# Side-chain edits in a minibinder for a Shewanella ArsF family protein

The target is a nitrophenyl compound nitroreductase subunit ArsF family protein from Shewanella.

Target sequence: MNIVNRVSKWLMPLAVLLCLASVPSQAASELALPPPAVKLSDNQVLKVYYFHGNARCTSCKLIEKYTKAAIEQGYQQSLQQGVVELQMVNLESKGNDHYIDDFQLITRSVVLAIEQNGKVVDYRRLDAVWQLFTDEQKFTNYIYREIGEITHKQVALLPAIESARHG

Starting minibinder sequence: SPAVEAAKREVRRQIEEIRQAMLRNLIAQVQAVLAAGGDDAEQRIADHIEDFEQQVAEINSYEDHRIAALN

Structure prediction before any mutation:
């Protein structure tokens, strides 16, 4: 087995890309989005899944870390009350491969699911975590925005109410 | 079926978008190792490349599964 040959097949593409990507990019800081309220029926639960495998990749660990942080910091009381549940699921463990079809997974993924009486009634696969895990604030805002979308389709109503109040 | 072929194209588009994100992340990881330096920099870069290869193999397997399920 020749590790040098395996590594070298990527060195040329990586070197070209490093040269092309040498210009630093400056982006404006993103303001922190507060966690939206989770308003569900009494028989509903918001489940936040992180689906992973056995491999220990750095990006996988960051996605797990930031998902946990966003939920634990934003929904501490909801977690205690069982209105929100956080589950880390190893897809390679026996019995867990059905999640791939259930949520149409295309990689290790964060999934938001609304469950009612133990059945999934809606879900959102959060694929942008793979683009966002290098920026914790953008990652957290993405998680909260997606929670608002699945639980409260009226997130946009608040700006309209505020405008009417001052208009 | 045109609907089935459109669904397959969307799966392929989504997966390619993630492959590109994985590659950009590898580049960032390699750049960070080079900036930090150290006696083990070569080994840390090799470890990142191995992790990337595992991720690509996984996502290719998921792509095959998803495409097959649409038939």
């Amino acid at each position: 087995m020749n590790i040098v040959n395996r590594v070298s097949k990527w060195l040329m593409p990586l070197a070209v890309l490093l040269c092309l990507a040498s210009v630093p990019s400056q982006a404006a800081s993103e303001l922190a989005l507060p966690p939206p309220a989770v308003k569900l029926s009494d028989n509903q639960v918001l489940k936040v899944y992180y689906f992973h495998g056995n491999a220990r990749c750095t990006s996988c660990k960051l996605i797990e870390k930031y998902t946990k942080a966003a939920i634990e910091q934003g929904y501490q009381q909801s977690l205690q009350q069982g209105v929100v549940e956080l589950q880390m699921v190893n897809l390679e463990s026996k019995g867990n491969d059905h999640y791939i079809d259930d949520f149409q997974l295309i990689t290790r993924s964060v999934v938001l699911a609304i469950e009612q009486n133990g059945k999934v009634v809606d879900y959102r696969r959060l694929d942008a975590v793979w683009q966002l895990f290098t920026d914790e604030q953008k990652f957290t805002n993405y998680i909260y925005r997606e929670i608002g979308e699945i639980t409260h389709k009226q997130v946009a109503l608040l700006p309209a109410i505020e405008s009417a109040r001052h208009g | 079926s045109p609907a089935v072929e459109a669904a397959k194209r969307e799966v392929r588009r989504q997966i390619e978008e993630i492959r590109q994100a994985m590659l950009r992340n590898l580049i960032a990881q390699v750049q960070a190792v080079l900036a930090a330096g150290g006696d083990d920099a070569e080994q840390r870069i090799a470890d990142h490349i191995e992790d990337f290869e595992q991720q690509v193999a996984e996502i290719n397997s998921y792509e095959d599964h998803r495409i097959a399920a649409l038939n």

All structures and binding effects described here are computed estimates, and none has been tested by experiment.

## 1. Y62T

The first candidate carries Y62T, in the binder's second helix, and predicted binding is stronger than for the starting design. Tyrosine lies against target L91, L105, I106 and T107, whereas threonine keeps only I106. Elsewhere, binder I18 loses target I106, while binder E42 and A46 reach target I3 and binder I49 reaches target V7. Removing the long aromatic side chain may let the helix settle differently. This candidate becomes the incumbent, the design against which the next edit is judged.

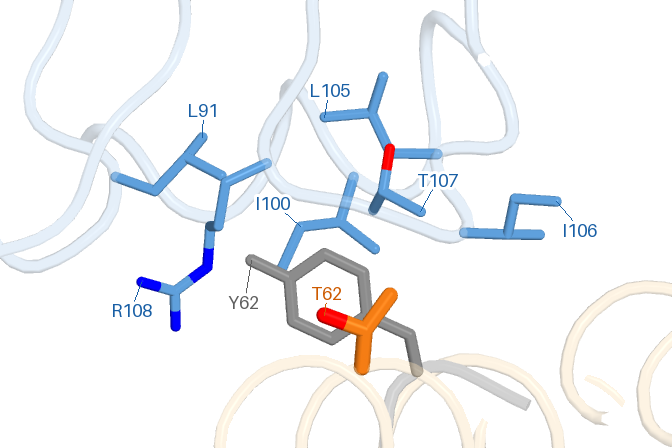
Y62T beside target L91, L105, I106 and T107, with the old side chain in gray, the new one in orange and target residues in blue. In every panel, a dashed line is a polar contact in that particular model; a bond that most other predictions lack is treated as absent in the text.

## 2. D51E

With D51E, also in the second helix, the modelled interaction gets much weaker. Aspartate sits against target C57 and S59 and forms hydrogen bonds to S59 and the backbone of T58. Glutamate has the same charge but an extra methylene, which probably puts its carboxylate out of register with these partners. The candidate cannot be placed reliably on the target, so its contacts are unknown, and D51 stays.

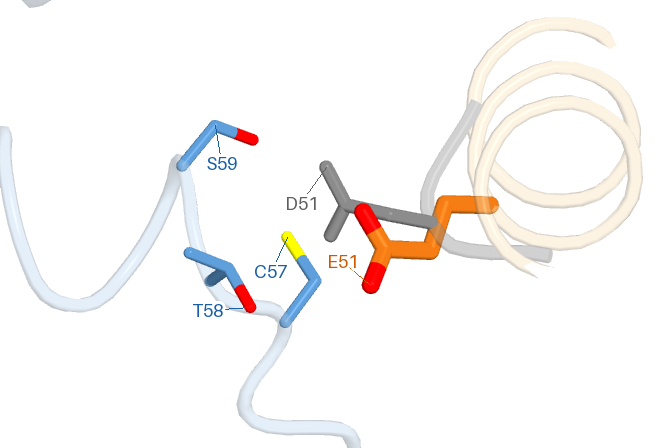
D51E with target C57, T58 and S59.

## 3. E42D

E42D leaves predicted binding essentially unchanged. The second-helix glutamate touches target I3, while the shorter aspartate has no lasting partner. Binder Q31, A46 and I49 also lose contacts with target L18, I3 and V7, respectively, and binder L23 gains target P13. The lost contacts appear to be minor or easily offset. The incumbent keeps E42.

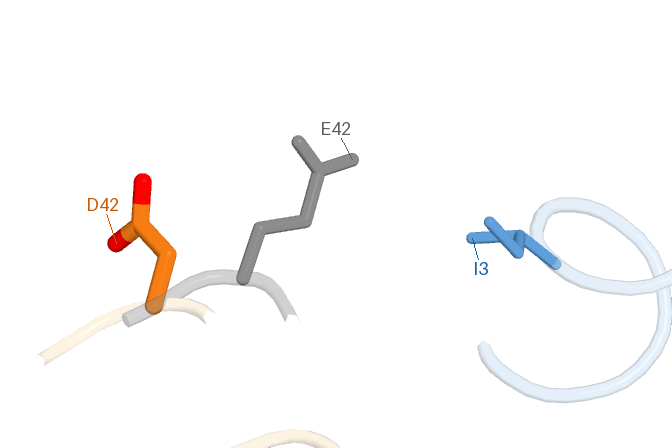
E42D next to target I3.

## 4. N25I

In the first helix, N25I is predicted to destabilize the complex greatly. Asparagine forms a hydrogen bond to the backbone of target W130 and rests against target F133. An isoleucine side chain cannot make that bond, and its branched shape may also fit poorly. The model gives no dependable arrangement of the complex from which to check either idea, and the edit is dropped.

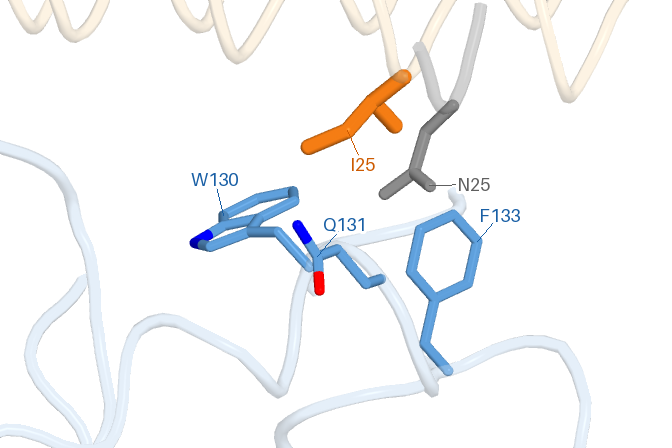
N25I with target W130, Q131 and F133.

## 5. I59V

Predicted binding is improved by I59V, in the second helix. Isoleucine presses against target T107, while valine, one carbon smaller, only grazes I106 and T107. Binder I18 regains target I106, but binder E42 loses target I3, and binder E50 and E53 lose their contact and salt bridge, respectively, with target R6. A smaller side chain may give its neighbours room to settle, although the contacts alone do not explain the gain. The incumbent now carries Y62T+I59V.

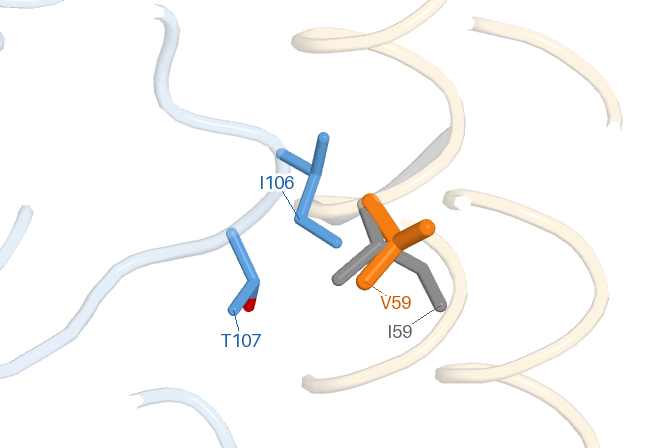
I59V beside target I106 and T107.

## 6. D51E

Made on the new incumbent, D51E again gives much weaker predicted binding. Aspartate forms hydrogen bonds to the backbone of target T58 and S59 and to the S59 side chain. Glutamate still touches target C57 and bonds to both the backbone and side chain of T58, but no longer engages S59. Contacts of binder I18 with target W130 and binder Q29 with target T134 also disappear. Both D51E results suggest that this site depends on the exact reach of aspartate, which is retained.

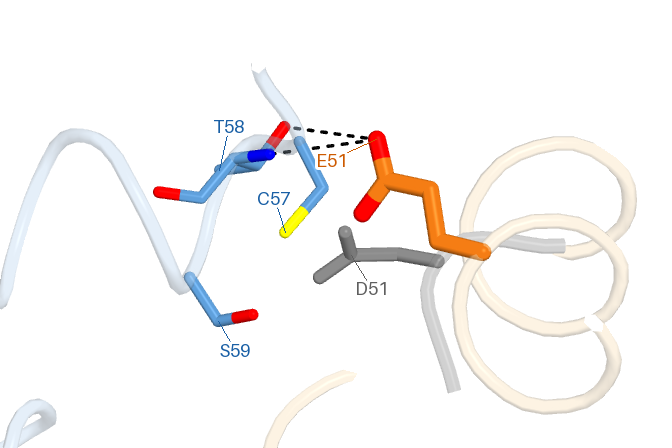
D51E shown against target C57, T58 and S59.

## 7. E53H

The E53H candidate is about as likely to bind as the incumbent, by the model. This second-helix glutamate has had no steady target contact since I59V, and histidine finds none either. Binder R66 is no longer close to the like-charged target R125, but this brings no evident benefit. The edit is not carried forward.

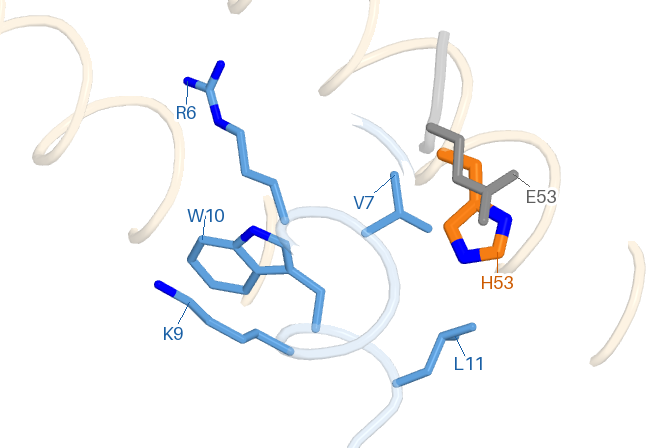
E53H with target R6, K9 and W10 in view.

## 8. Q29D

Q29D, in the first helix, sharply reduces predicted binding. Glutamine lies against target F133 and T134. Aspartate is shorter and charged, so it may lose that packing and pay a cost for shedding water near the aromatic ring. This remains an inference, because the candidate's position on the target is uncertain. Q29 is kept.

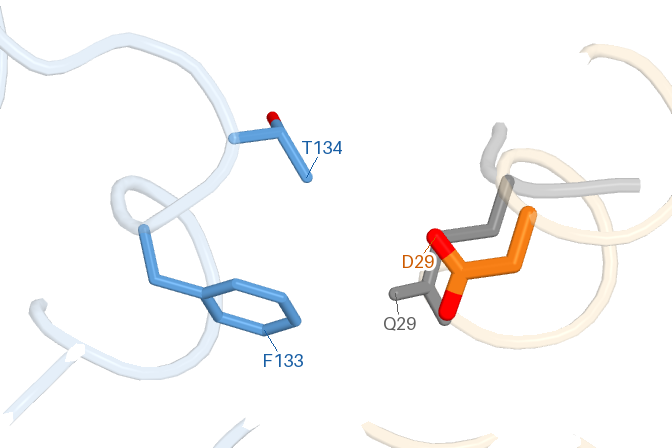
Q29D beside target F133 and T134.

## 9. I49R

With I49R, the modelled interaction is about as strong as before. Isoleucine, in the second helix, only brushes target V7, and arginine makes no persistent contact. The binder shifts, with its V59 gaining target T107 and its I18 losing target W130. A position so lightly engaged can plausibly leave a long, charged side chain in solvent. The incumbent stands.

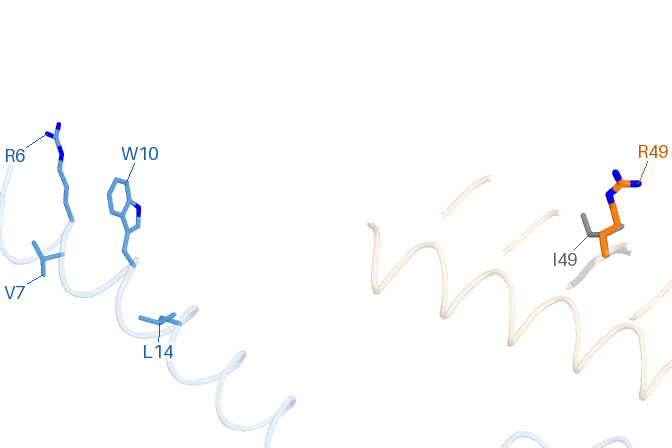
I49R with target R6, V7, W10 and L14.

## 10. R66T

R66T, late in the second helix, makes the candidate much less likely to bind, by the model. Arginine extends along target I100 and Q104 and forms hydrogen bonds to the backbone of Q104 and L105. Threonine retains only the L105 bond. Binder Q29 also loses target F133, and new contacts from binder N25 to the target Q131 backbone and binder T62 to target T107 do not compensate. Arginine's reach and hydrogen-bond donors seem to suit this loop despite the nearby positive charge of target R125, and R66 remains.

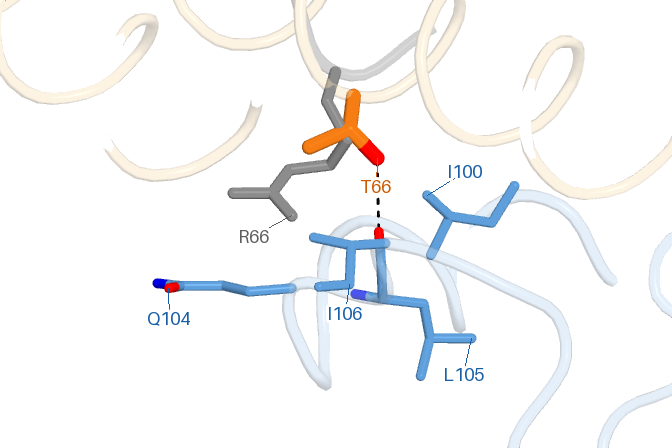
R66T beside target I100, Q104, L105 and I106.

## 11. Q54W

Predicted binding is effectively unchanged by Q54W. The second-helix glutamine touches target C57, and tryptophan covers both C57 and A55, while binder V59 gains target T107. The large ring evidently fits, but added contact need not bring a predicted advantage. The incumbent keeps Q54.

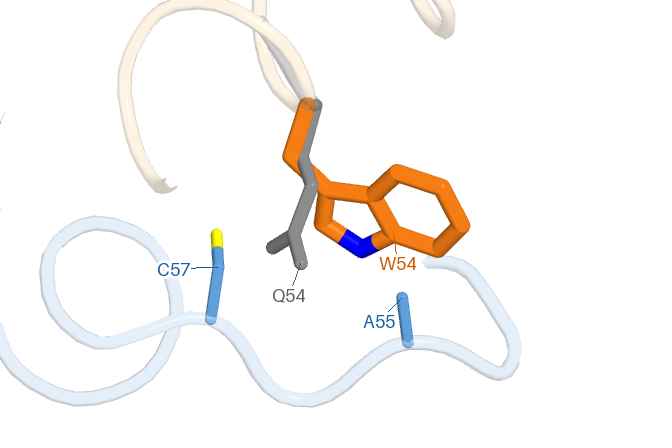
Q54W with target A55 and C57.

## 12. I18M

The modelled interaction gets much stronger with I18M, in the first helix. Isoleucine contacts target I106, T107 and W130; methionine keeps I106 and W130 and trades T107 for D127. Binder V59 and T62 now meet target T107, and binder E53 recovers its salt bridge with target R6, although binder N25 loses target F133.

Methionine is hydrophobic like isoleucine, but longer, unbranched and more flexible. It may follow this surface more closely while leaving room for the second helix to approach. The incumbent becomes Y62T+I59V+I18M.

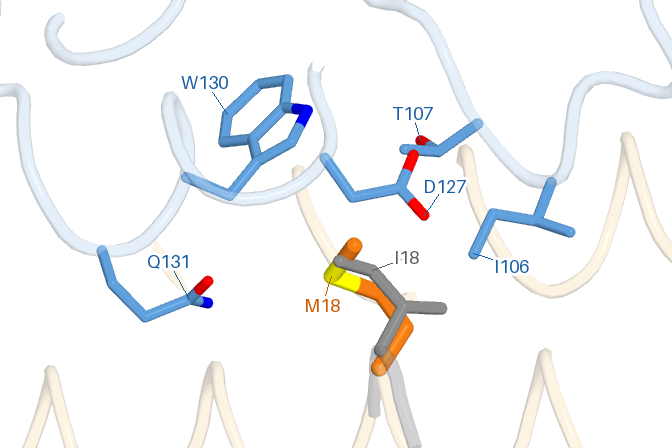
I18M among target I106, T107, D127 and W130.

## 13. T62N

T62N is predicted to destabilize the complex. In the current incumbent, threonine nestles against target L105, I106 and T107 and forms a hydrogen bond to R108. Asparagine touches target I100, I106 and T107 and bonds to the L105 backbone instead. Binder Q14 also loses its hydrogen bond to target R125, and binder L23 loses target L17. The amide may seat the binder less favorably along the loop, so T62 stays.

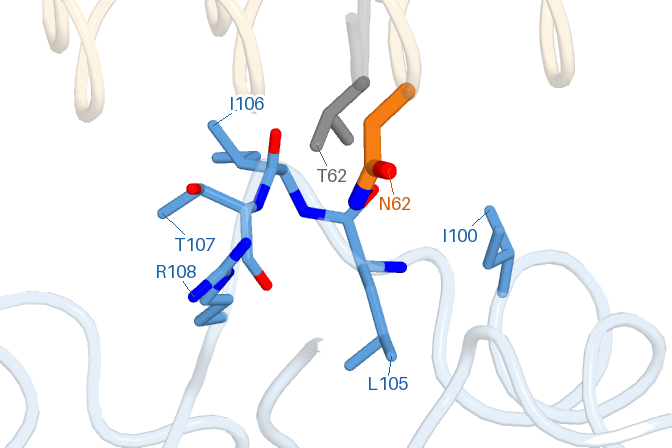
T62N with target I100, L105, I106, T107 and R108.

## 14. R24Q

R24Q makes no appreciable difference to predicted binding. Neither side chain at this first-helix position holds a contact with the target, which suggests that the positive charge contributes little to the interface. Binder I27 loses target L14 without apparent cost. The edit is not adopted.

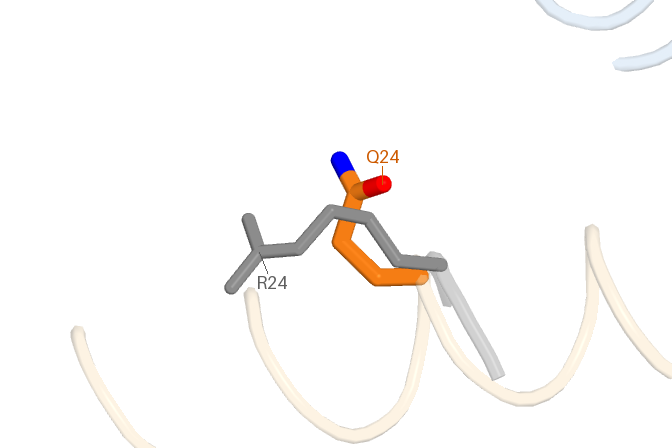
R24Q on the binder, with no target residue near enough to be drawn.

## 15. T62H

With T62H, predicted binding holds roughly level. Histidine keeps threonine's packing against target L105, I106 and T107 and adds I100, but lacks the hydrogen bond to R108. Loss of that bond alone is therefore unlikely to explain the asparagine result. One reading is that the site favors close packing along the loop, including L105, without the length of tyrosine, although tyrosine was compared on an earlier background. The incumbent retains threonine.

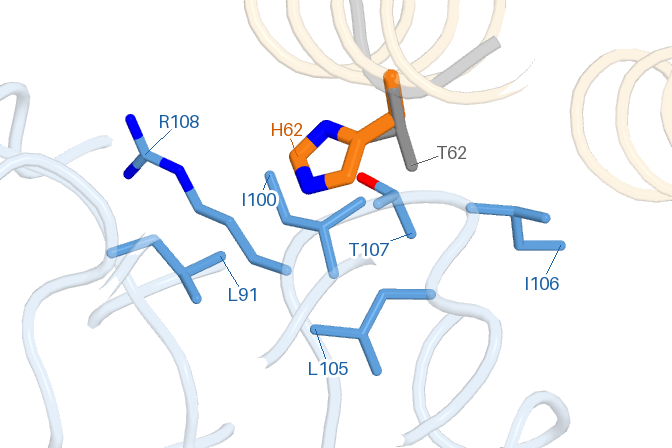
T62H beside target I100, L105, I106, T107 and R108.

## 16. E53R

The charge reversal E53R is predicted neither to stabilize nor to destabilize the complex noticeably. Glutamate forms a salt bridge with target R6 in this incumbent, whereas arginine has no stable partner. Binder L23 loses target L17, and binder I27 loses target L14 and L17. The salt bridge appears dispensable, as is common where water competes for charged groups. E53 is left in place.

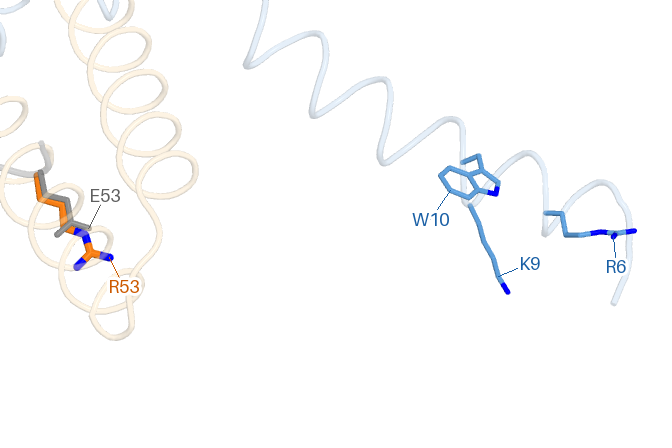
E53R with target R6, K9 and W10.

## 17. I27M

In the first helix, I27M leaves the modelled interaction at about the same strength. Isoleucine lies against target L14 and L17, while methionine meets P13 and L17, and binder L23 loses its own contact with target L17. One hydrophobic arrangement seems to substitute for another along this target helix. The incumbent is unchanged.

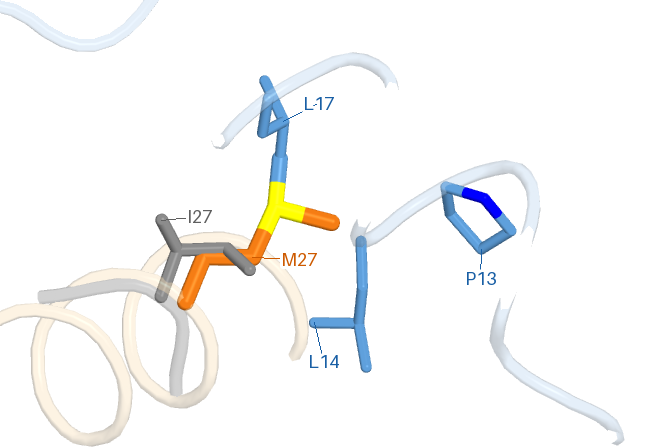
I27M against target P13, L14 and L17.

## 18. Q55R

Predicted binding is weaker with Q55R, in the second helix. Glutamine forms a hydrogen bond to target S59 and touches W130, while arginine keeps only the W130 contact. Binder D51, one helical turn away, loses its packing against target T58, although binder M18 gains target T107. The longer, charged side chain probably disturbs the polar network around target T58 and S59. The edit is set aside.

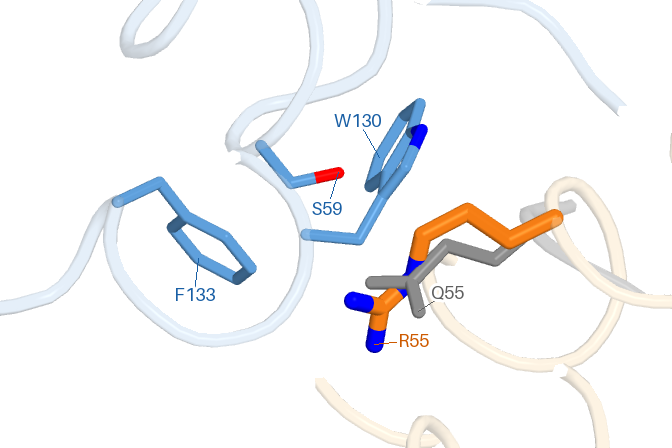
Q55R with target S59, W130 and F133.

## The final design and what the target favors

The best design of the series carries I18M+I59V+T62 in place of the starting I18, I59 and Y62, the sum of the edits Y62T+I59V+I18M. Its predicted binding is much stronger than that of the starting design, and its interface is modelled with confidence.

Final sequence: SPAVEAAKREVRRQIEEMRQAMLRNLIAQVQAVLAAGGDDAEQRIADHIEDFEQQVAEVNSTEDHRIAALN

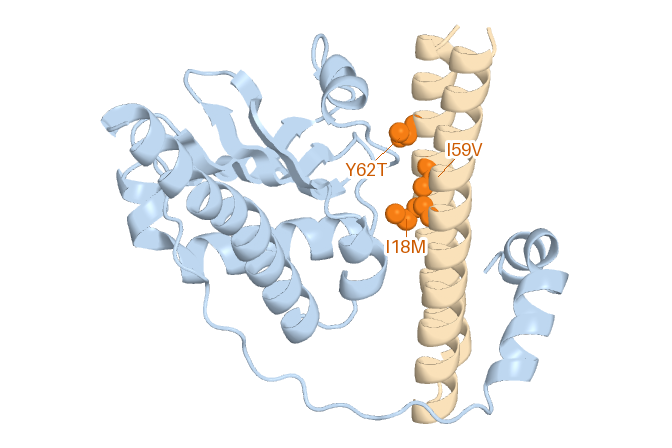
The whole final complex, with the target in pale blue, the binder in pale orange and the side chains that differ from the start as orange spheres.

The predictions favor a well-fitted patch against target I106, T107 and W130. On the binder, this means flexible, hydrophobic methionine at position 18, small valine at 59 and compact threonine at 62. Histidine serves about as well at 62, while tyrosine and asparagine are less favored.

Around this patch, the predictions favor polar side chains with the reach to meet specific partners, often in the target backbone. Binder D51 engages target T58 and S59, with binder Q55 also bonding to S59. Binder N25 bonds to the backbone of target W130, binder Q29 lies against target T134, and binder R66 bonds to the backbone of target Q104 and L105. The changes to avoid, by the model, are lengthening D51 to glutamate, replacing N25 with a hydrophobic residue such as isoleucine, putting a short acid at 29, shortening R66 to threonine and placing arginine at 55.

Binder positions 24, 27, 42, 49, 53 and 54 tolerate the substitutions tried, without predicted gain. Extra bulk or a salt bridge at such positions appears to matter less than the fit of the central patch and the hydrogen bonds around it.